Q: The target is a winged helix-turn-helix transcriptional regulator from Chryseobacterium.

Target sequence: MSQTSVKAFQEISEQIPEKRRIVYTALKNNPNNSFYRIAFILGWNVNKVSNRFNELENAGLIEKTGEETRGKFTRDRFSIITDVEKIIEKQNELYVFFVETKSQLEADHHRCQTKEGKELLRKRIQYLKGKISNLKMHSV

Starting minibinder: MSYDEKDKAIMLRLAKDLLLDDYNKEIISEFVGIDDVTREEGIEFLEESDLETIKKVAKALMS

A model of the two together, with the target as the first chain:
Amino acid sequence: MSQTSVKAFQEISEQIPEKRRIVYTALKNNPNNSFYRIAFILGWNVNKVSNRFNELENAGLIEKTGEETRGKFTRDRFSIITDVEKIIEKQNELYVFFVETKSQLEADHHRCQTKEGKELLRKRIQYLKGKISNLKMHSV
Amino acid sequence: MSYDEKDKAIMLRLAKDLLLDDYNKEIISEFVGIDDVTREEGIEFLEESDLETIKKVAKALMS
Repeated sequence: MSQTSVKAFQEISEQIPEKRRIVYTALKNNPNNSFYRIAFILGWNVNKVSNRFNELENAGLIEKTGEETRGKFTRDRFSIITDVEKIIEKQNELYVFFVETKSQLEADHHRCQTKEGKELLRKRIQYLKGKISNLKMHSV
Repeated sequence: MSYDEKDKAIMLRLAKDLLLDDYNKEIISEFVGIDDVTREEGIEFLEESDLETIKKVAKALMS
């Protein structure tokens, strides 16, 4: 494998997916904001931005720093986490939590007696597998 | 614990995980029947609900 291919692979492996990176950068430049405010800034659909906030939070890269009222609901405001040691600590906490939760749900799936319940558990277990993989991809 | 009680405990654990991880205030508030339900209030609602309601909430939160 060429030196250029190795560097390209390393850079790709360290990159946040494009949509997630755009939202991260917007929040970095506009801290303590809700996904509604970031969606307004980007000119994006609110769901597109809220999904990226969830992904970034589950990667340990952003945290709640305030609240705002939007219509009949309160919404969290977020900021990027700038302290590398805090990011590492958060990522370790999330990893342990996701792995332990998945293990419990796998046991629940084995014990669950209904087809509907087993299917709900299977879907959640698969989602948690994705979160664990995504968290490893963004590890500091 | 009866089979229904075991399945309820299992589904309750699933629904609580969904609320802790990806809290959808709009969905849970519709089930509770009041606006601006907190995560803690949503968990309390689920703990007081029957198995069928807990399953319905879990399905809605996953959709």

A: All the structures and binding effects here are computed predictions, which only experiments could confirm.

Q: With the starting design as the template, what does D7W do?

A: Binder Asp7, in helix 1, hydrogen-bonds to the backbone of target Gln113. The predicted effect is strongly negative. The variant has no reliable pose, perhaps because tryptophan cannot replace that bond and is too bulky for the site.

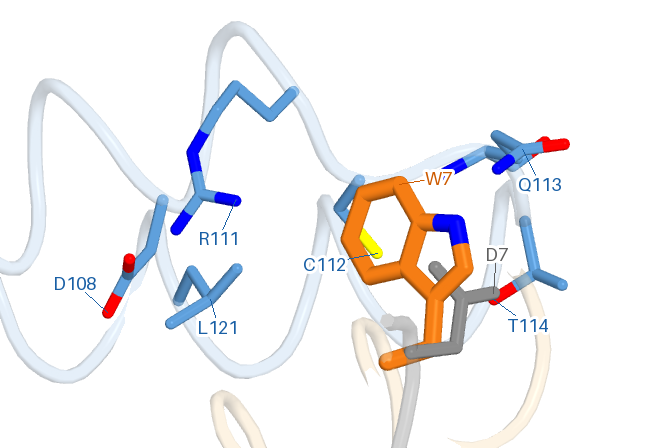
D7W overlaid on the template's pose, with the old side chain gray, the new one orange, and target residues, including Cys112 and Gln113, blue. The close-ups each come from a single predicted structure, whose polar contacts are dashed; the description keeps to bonds found in a majority of the models.

Q: What about R13Q/D36Y?

A: Binder Arg13, in helix 1, lies against target Gln104 and forms a salt bridge with Asp108. In a binder loop, Asp36 touches target Phe73 and hydrogen-bonds to Thr74. The modelled interaction gets weaker. Tyr36 keeps a bond to target Thr74 and reaches Lys72, but Gln13 has no stable partner, and salt bridges elsewhere disappear. Lost charge pairing may be the cause, though neither substitution is isolated.

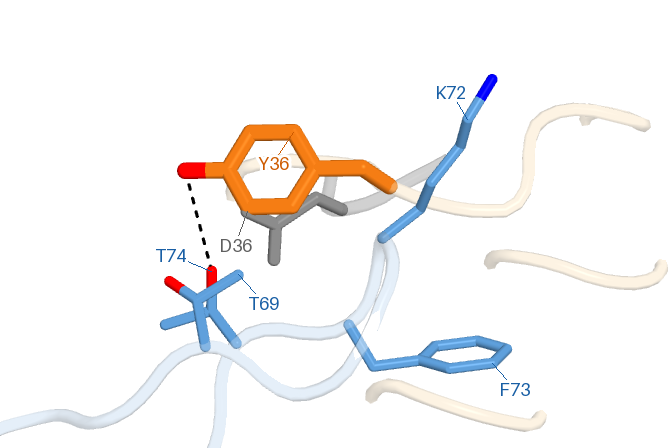
D36Y beside target Lys72, Phe73 and Thr74.

Q: How does L14E/E26D fare?

A: Binder Leu14 nestles against target Leu120, Leu121 and Arg124, while Glu26, in binder helix 2, pairs with target Arg75. This variant is far less likely to bind, by the model, and cannot be placed with confidence. Burying a charge among leucines is probably costly, and the shorter Asp26 may also fall short of its partner.

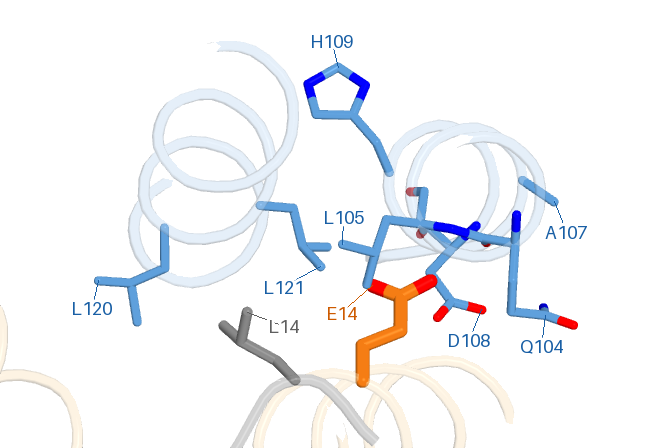
L14E overlaid on the template's pose, near target Leu105, Leu120 and Leu121.

Q: And Y3L/R13L?

A: Binder Tyr3 rests on target Gln113, and binder Arg13 pairs with target Asp108. The result is far inferior by the score, with no dependable pose. Leucine cannot form a salt bridge, which may matter, but losing the aromatic ring could contribute too.

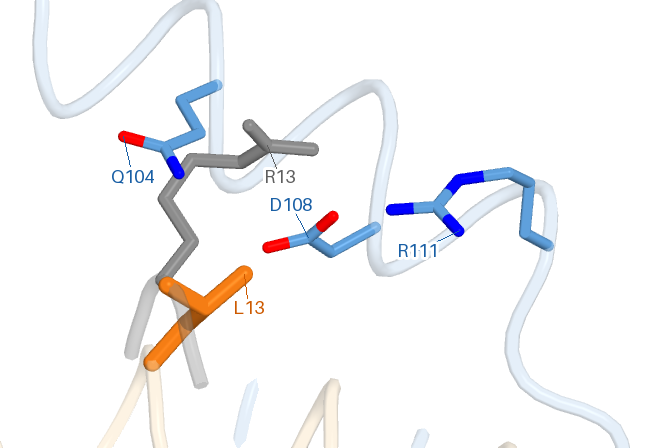
R13L with target Gln104, Asp108 and Arg111.

Q: What happens with D22Q/M62Q?

A: The binder's loop residue Asp22 only grazes target Asn54, and its Met62, in helix 4, lies against target Leu120, Lys123 and Arg124. The predicted effect is positive, and this variant becomes the template. Gln22 makes no lasting contact, whereas Gln62 hydrogen-bonds to the backbone of target Leu120 and Arg124, and through its own backbone to Lys123. These bonds plausibly outweigh a lost salt bridge between binder Lys59 and target Glu116, although either substitution could be responsible.

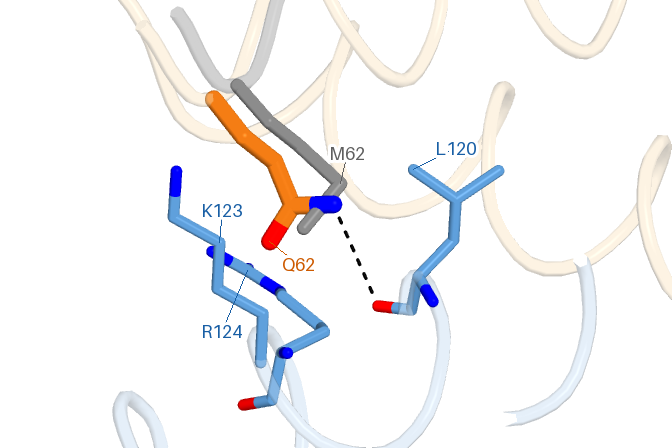
M62Q with target Leu120, Lys123 and Arg124.

Q: What does R13T/Q62G do to that template?

A: It removes both the arginine that pairs with target Asp108 and the glutamine that bonds to the target backbone. The modelled interaction gets much weaker. Thr13 hardly reaches target Gln104 and Asp108, and Gly62 holds nothing consistently. Both replacements seem too small to span the gap.

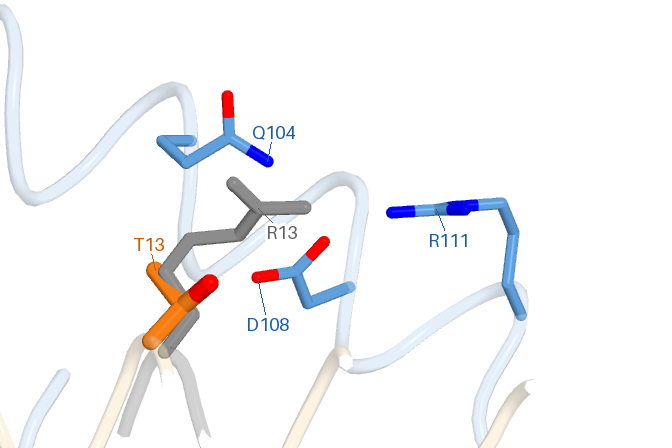
R13T near target Gln104, Asp108 and Arg111.

Q: What about D4E?

A: Binder Asp4, in helix 1, has no regular partner on the target. The score is essentially unchanged, so the template stays. Glu4 finds no partner either, as might be expected of a similar side chain outside the interface.

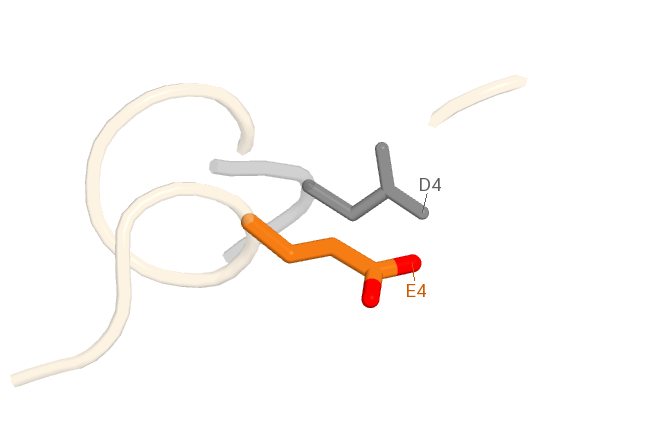
D4E, with no target residue near enough to draw.

Q: How does Y3N/I10K turn out?

A: Binder Tyr3 touches target Gln113, and binder Ile10 fits among target Asp108, Arg111, Cys112 and Leu121. By the model, binding is much less likely, and no trustworthy pose emerges. Lysine may be poorly tolerated in that partly nonpolar site beside an arginine, but its effect cannot be separated from that of Y3N.

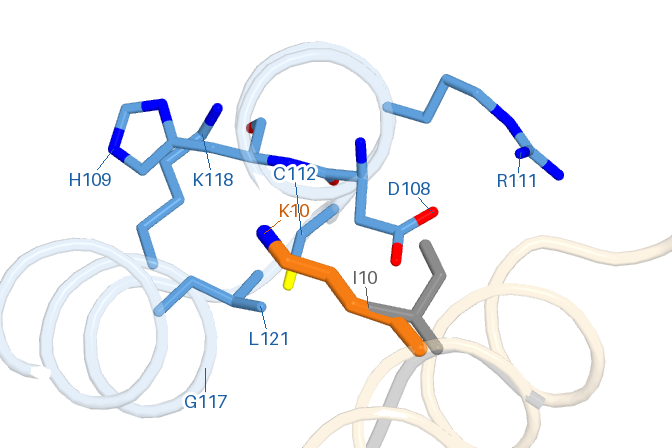
I10K overlaid on the template's pose, among target Asp108, Arg111, Cys112 and Leu121.

Q: And L20R?

A: Binder Leu20, late in helix 1, makes no consistent target contact. The predicted effect is neutral, and the substitution is not kept. The backbone of Arg20 bonds to target Asn54, and nearby binder residues gain bonds to target Asn54 and Asn47. Contacts with target Lys72 and Thr74 are lost, so the changes may cancel.

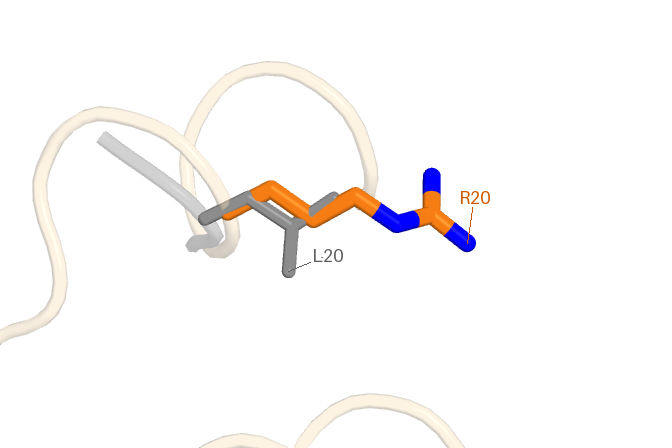
L20R, with the template overlaid on the new pose and no target residue close enough to show.

Q: What if the variant is L20R/K55E?

A: Binder Leu20 is again without a partner, while Lys55, in binder helix 4, touches target Leu120 and forms a salt bridge with Glu116. The score is about level, and the template stands. The pose shifts: Glu55 hydrogen-bonds to target Thr114 and still touches Leu120, while Arg20 brushes target Asn54. The rearrangement may compensate for the missing salt bridge.

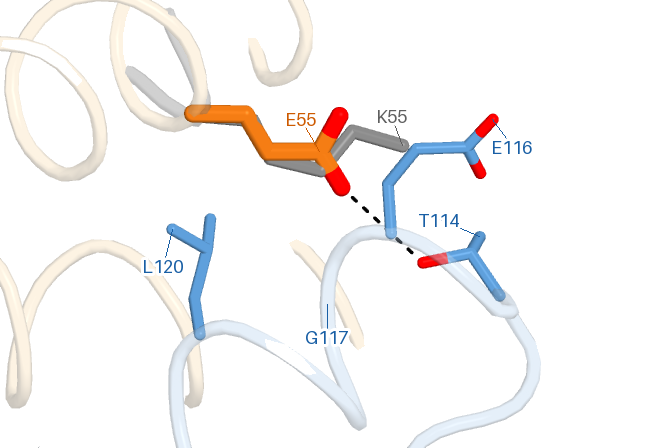
K55E near target Thr114, Glu116 and Leu120, with the template overlaid on the new pose.

Q: What does K55E do alone?

A: It replaces the same partner of target Glu116, with binder Leu20 left in place. This variant is inferior by the score. Glu55 touches only target Leu120, and binder Asp36 loses contacts with target Phe73 and Thr74. An acid near target Glu116 is probably unfavorable, a cost that L20R appears to offset.

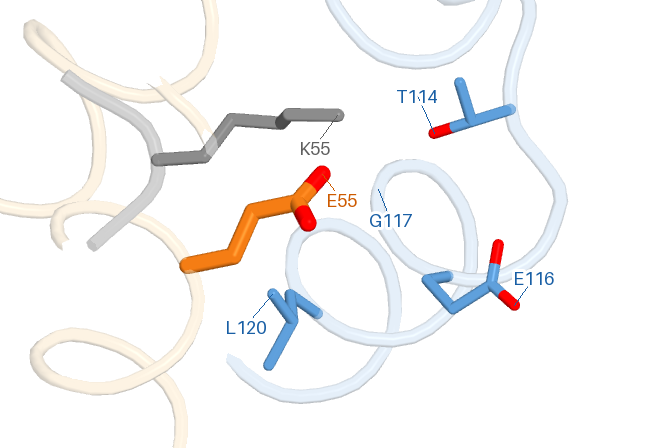
K55E with target Thr114, Glu116, Gly117 and Leu120.

Q: How about D17L?

A: Binder Asp17, in helix 1, forms a salt bridge with target Arg124. The modelled interaction stays about as strong, and the template is retained. Leu17 instead leans on target Thr101 and Leu105, so nonpolar packing seems to make up for the bridge and for contacts lost elsewhere.

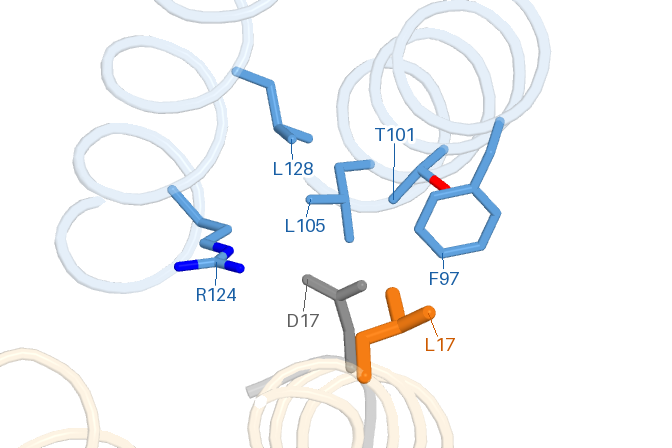
D17L near target Thr101, Leu105 and Arg124.

Q: What comes of I10A/Q62M?

A: Binder Ile10 fills the space by target Asp108, Arg111, Cys112 and Leu121, and binder Gln62 bonds to the target backbone. The predicted effect is negative. Ala10 reaches only target Asp108, while Met62 touches target Leu120 and Lys123 without hydrogen bonds. Either loss could explain the result, despite some new packing along binder helix 1.

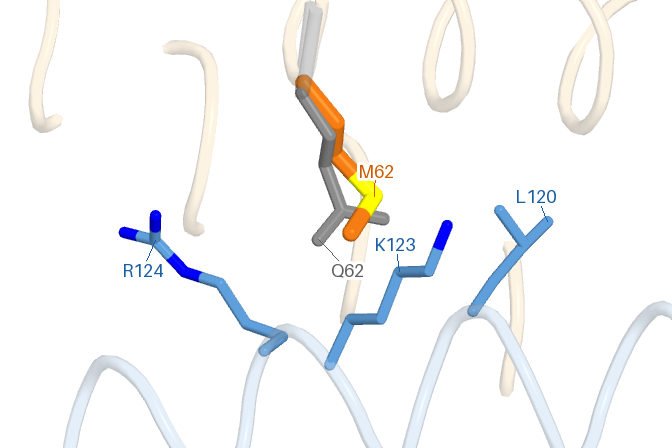
Q62M beside target Leu120, Lys123 and Arg124.

Q: And Y23M?

A: Binder Tyr23, in the loop after helix 1, touches only target Phe35. The variant is more likely to bind, by the model, and becomes the template. Met23 settles among target Phe35, Ser50, Phe53, Asn54, Glu57 and Phe78, while binder Asp21 gains hydrogen bonds to target Asn54 and Asn58. Slender, flexible methionine probably enters an aromatic pocket that the rigid tyrosine ring cannot.

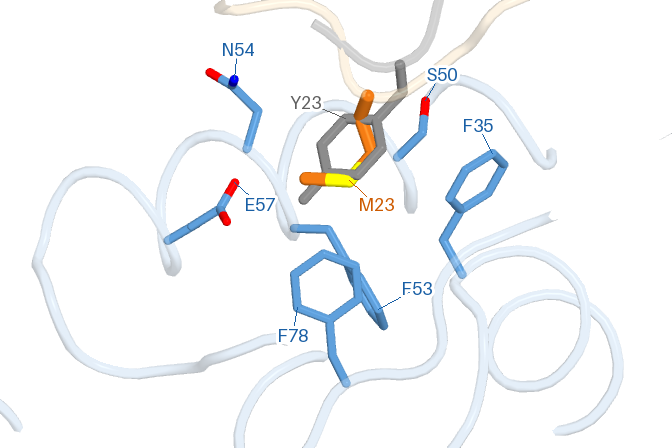
Y23M with target Phe35, Ser50, Phe53, Asn54, Glu57 and Phe78.

Q: What does D21P do?

A: Binder Asp21, at the end of helix 1, bonds to target Asn54 and Asn58 and forms a salt bridge with Arg124. The modelled interaction becomes far weaker. Pro21 has no stable contact, and binder Met23 loses touch with target Phe53, Asn54 and Phe78. Proline removes the polar side chain and may also distort the backbone that positions the methionine.

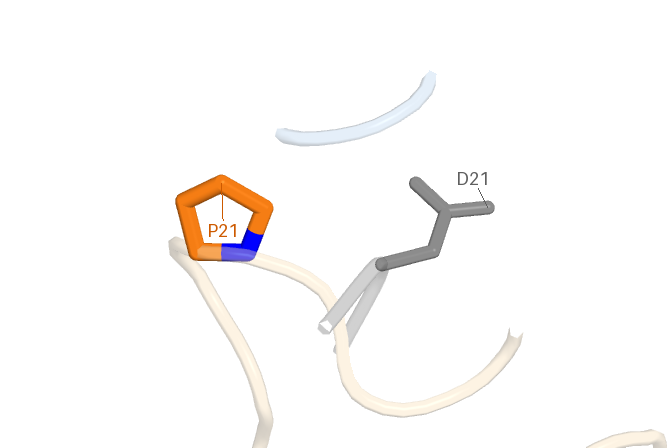
D21P, with the template overlaid on the new pose and no target residue within drawing range.

Q: How does L14I compare with the template?

A: Binder Leu14 sits against target Leu120, Leu121 and Arg124. The predicted effect is large and negative, and the pose is too uncertain for contacts to explain it. Isoleucine is similarly hydrophobic but branches closer to the backbone, which suggests that this site depends on shape.

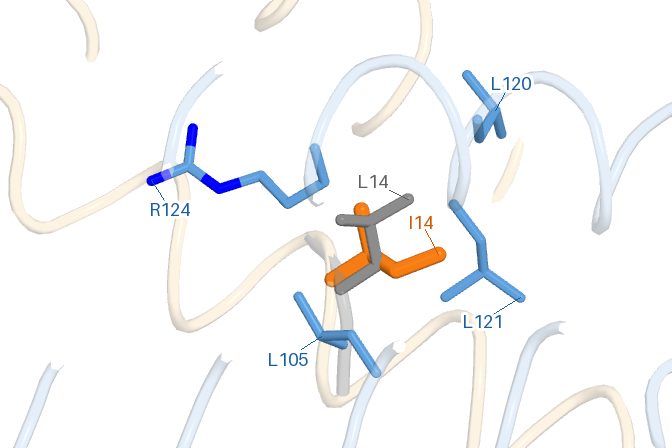
L14I among target Leu105, Leu120, Leu121 and Arg124.

Q: What about D21Q?

A: Binder Asp21 links target Asn54, Asn58 and Arg124. With glutamine there, binding is less likely by the model. Gln21 only skims those residues and target Phe97 and Phe98. A longer, uncharged side chain apparently cannot reproduce the aspartate's bonds.

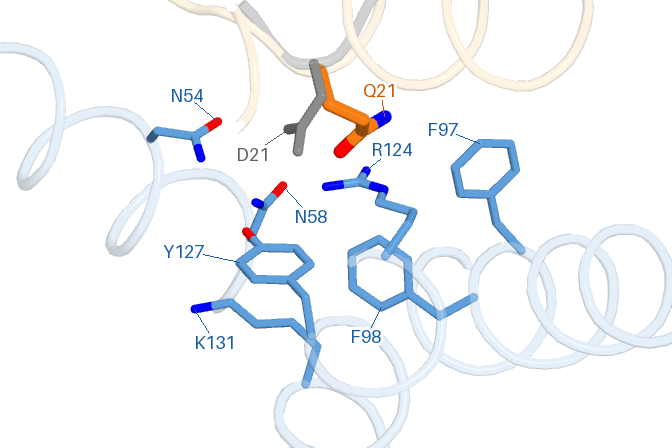
D21Q near target Asn54, Asn58, Phe97 and Arg124.

Q: What happens with Y3T/M11W?

A: In binder helix 1, Tyr3 rests on target Gln113, and Met11 on target Gly117 and Leu121. By the score, the pair is far inferior. Thr3 scarcely reaches target Gln113, and Trp11 lies over target Glu116, Gly117 and Leu120. Binder Asp7 loses its hydrogen bond, Lys55 its salt bridge, and Ile10 its contact with target Leu121. The large ring may displace its neighbors, though Y3T could share the blame.

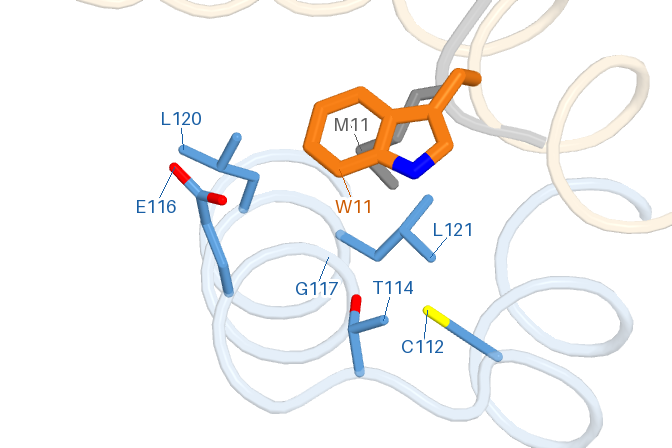
M11W with target Glu116, Gly117, Leu120 and Leu121.

Q: And D21N/M23Y?

A: Binder Asp21 holds target Asn54, Asn58 and Arg124, and binder Met23 occupies the aromatic pocket. The modelled interaction gets much weaker. Asn21 touches target Phe97 and bonds through its backbone to Asn58, but has no salt bridge. Tyr23 makes only a backbone bond to target Asn54. Tyrosine is already the less favored residue here, and losing the charge at position 21 may add to the cost.

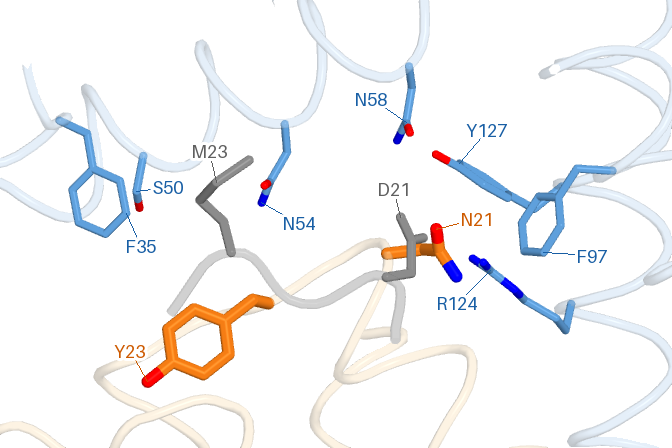
D21N/M23Y near target Phe35, Asn54, Asn58, Phe97 and Arg124.

Q: Which design is best overall?

A: The template carrying D22Q/Y23M/M62Q is far superior to the start by the score, and its interface is predicted with confidence.

Its sequence: MSYDEKDKAIMLRLAKDLLLDQMNKEIISEFVGIDDVTREEGIEFLEESDLETIKKVAKALQS

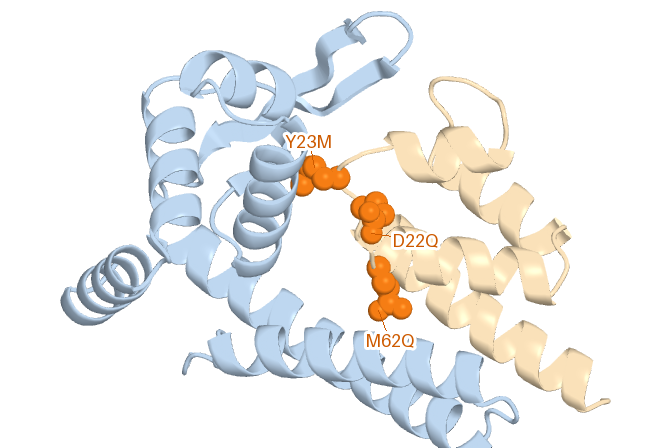
The whole final complex, with the target pale blue, the binder pale orange, and side chains that differ from the start as orange spheres.

Q: What does this target want from a binder?

A: The predictions favor well-fitted nonpolar side chains along binder helix 1, with Ile10, Met11 and Leu14 gathered around target Leu121. They also favor flexible methionine at binder position 23, reaching target Phe35, Phe53 and Phe78. Short acidic side chains complete this surface: binder Asp7 for the backbone of target Gln113, and binder Asp21 for target Asn54, Asn58 and Arg124. Single substitutions support the choices at positions 7, 14, 21 and 23, as well as binder Lys55 opposite target Glu116.

Binder Arg13 facing target Asp108 and binder Gln62 facing the target backbone also look useful, but that evidence comes from paired substitutions, as it does for binder Tyr3, Ile10, Met11, Glu26 and Asp36. Binder positions 4, 17 and 20 tolerate the replacements tried.

The predictions argue against tryptophan at binder position 7, even so similar a residue as isoleucine at 14, proline or glutamine at 21, tyrosine at 23, and an uncompensated charge reversal at 55. Less directly, they disfavor putting charges into the nonpolar patch, enlarging position 11, or shrinking the side chains at 10, 13 and 62.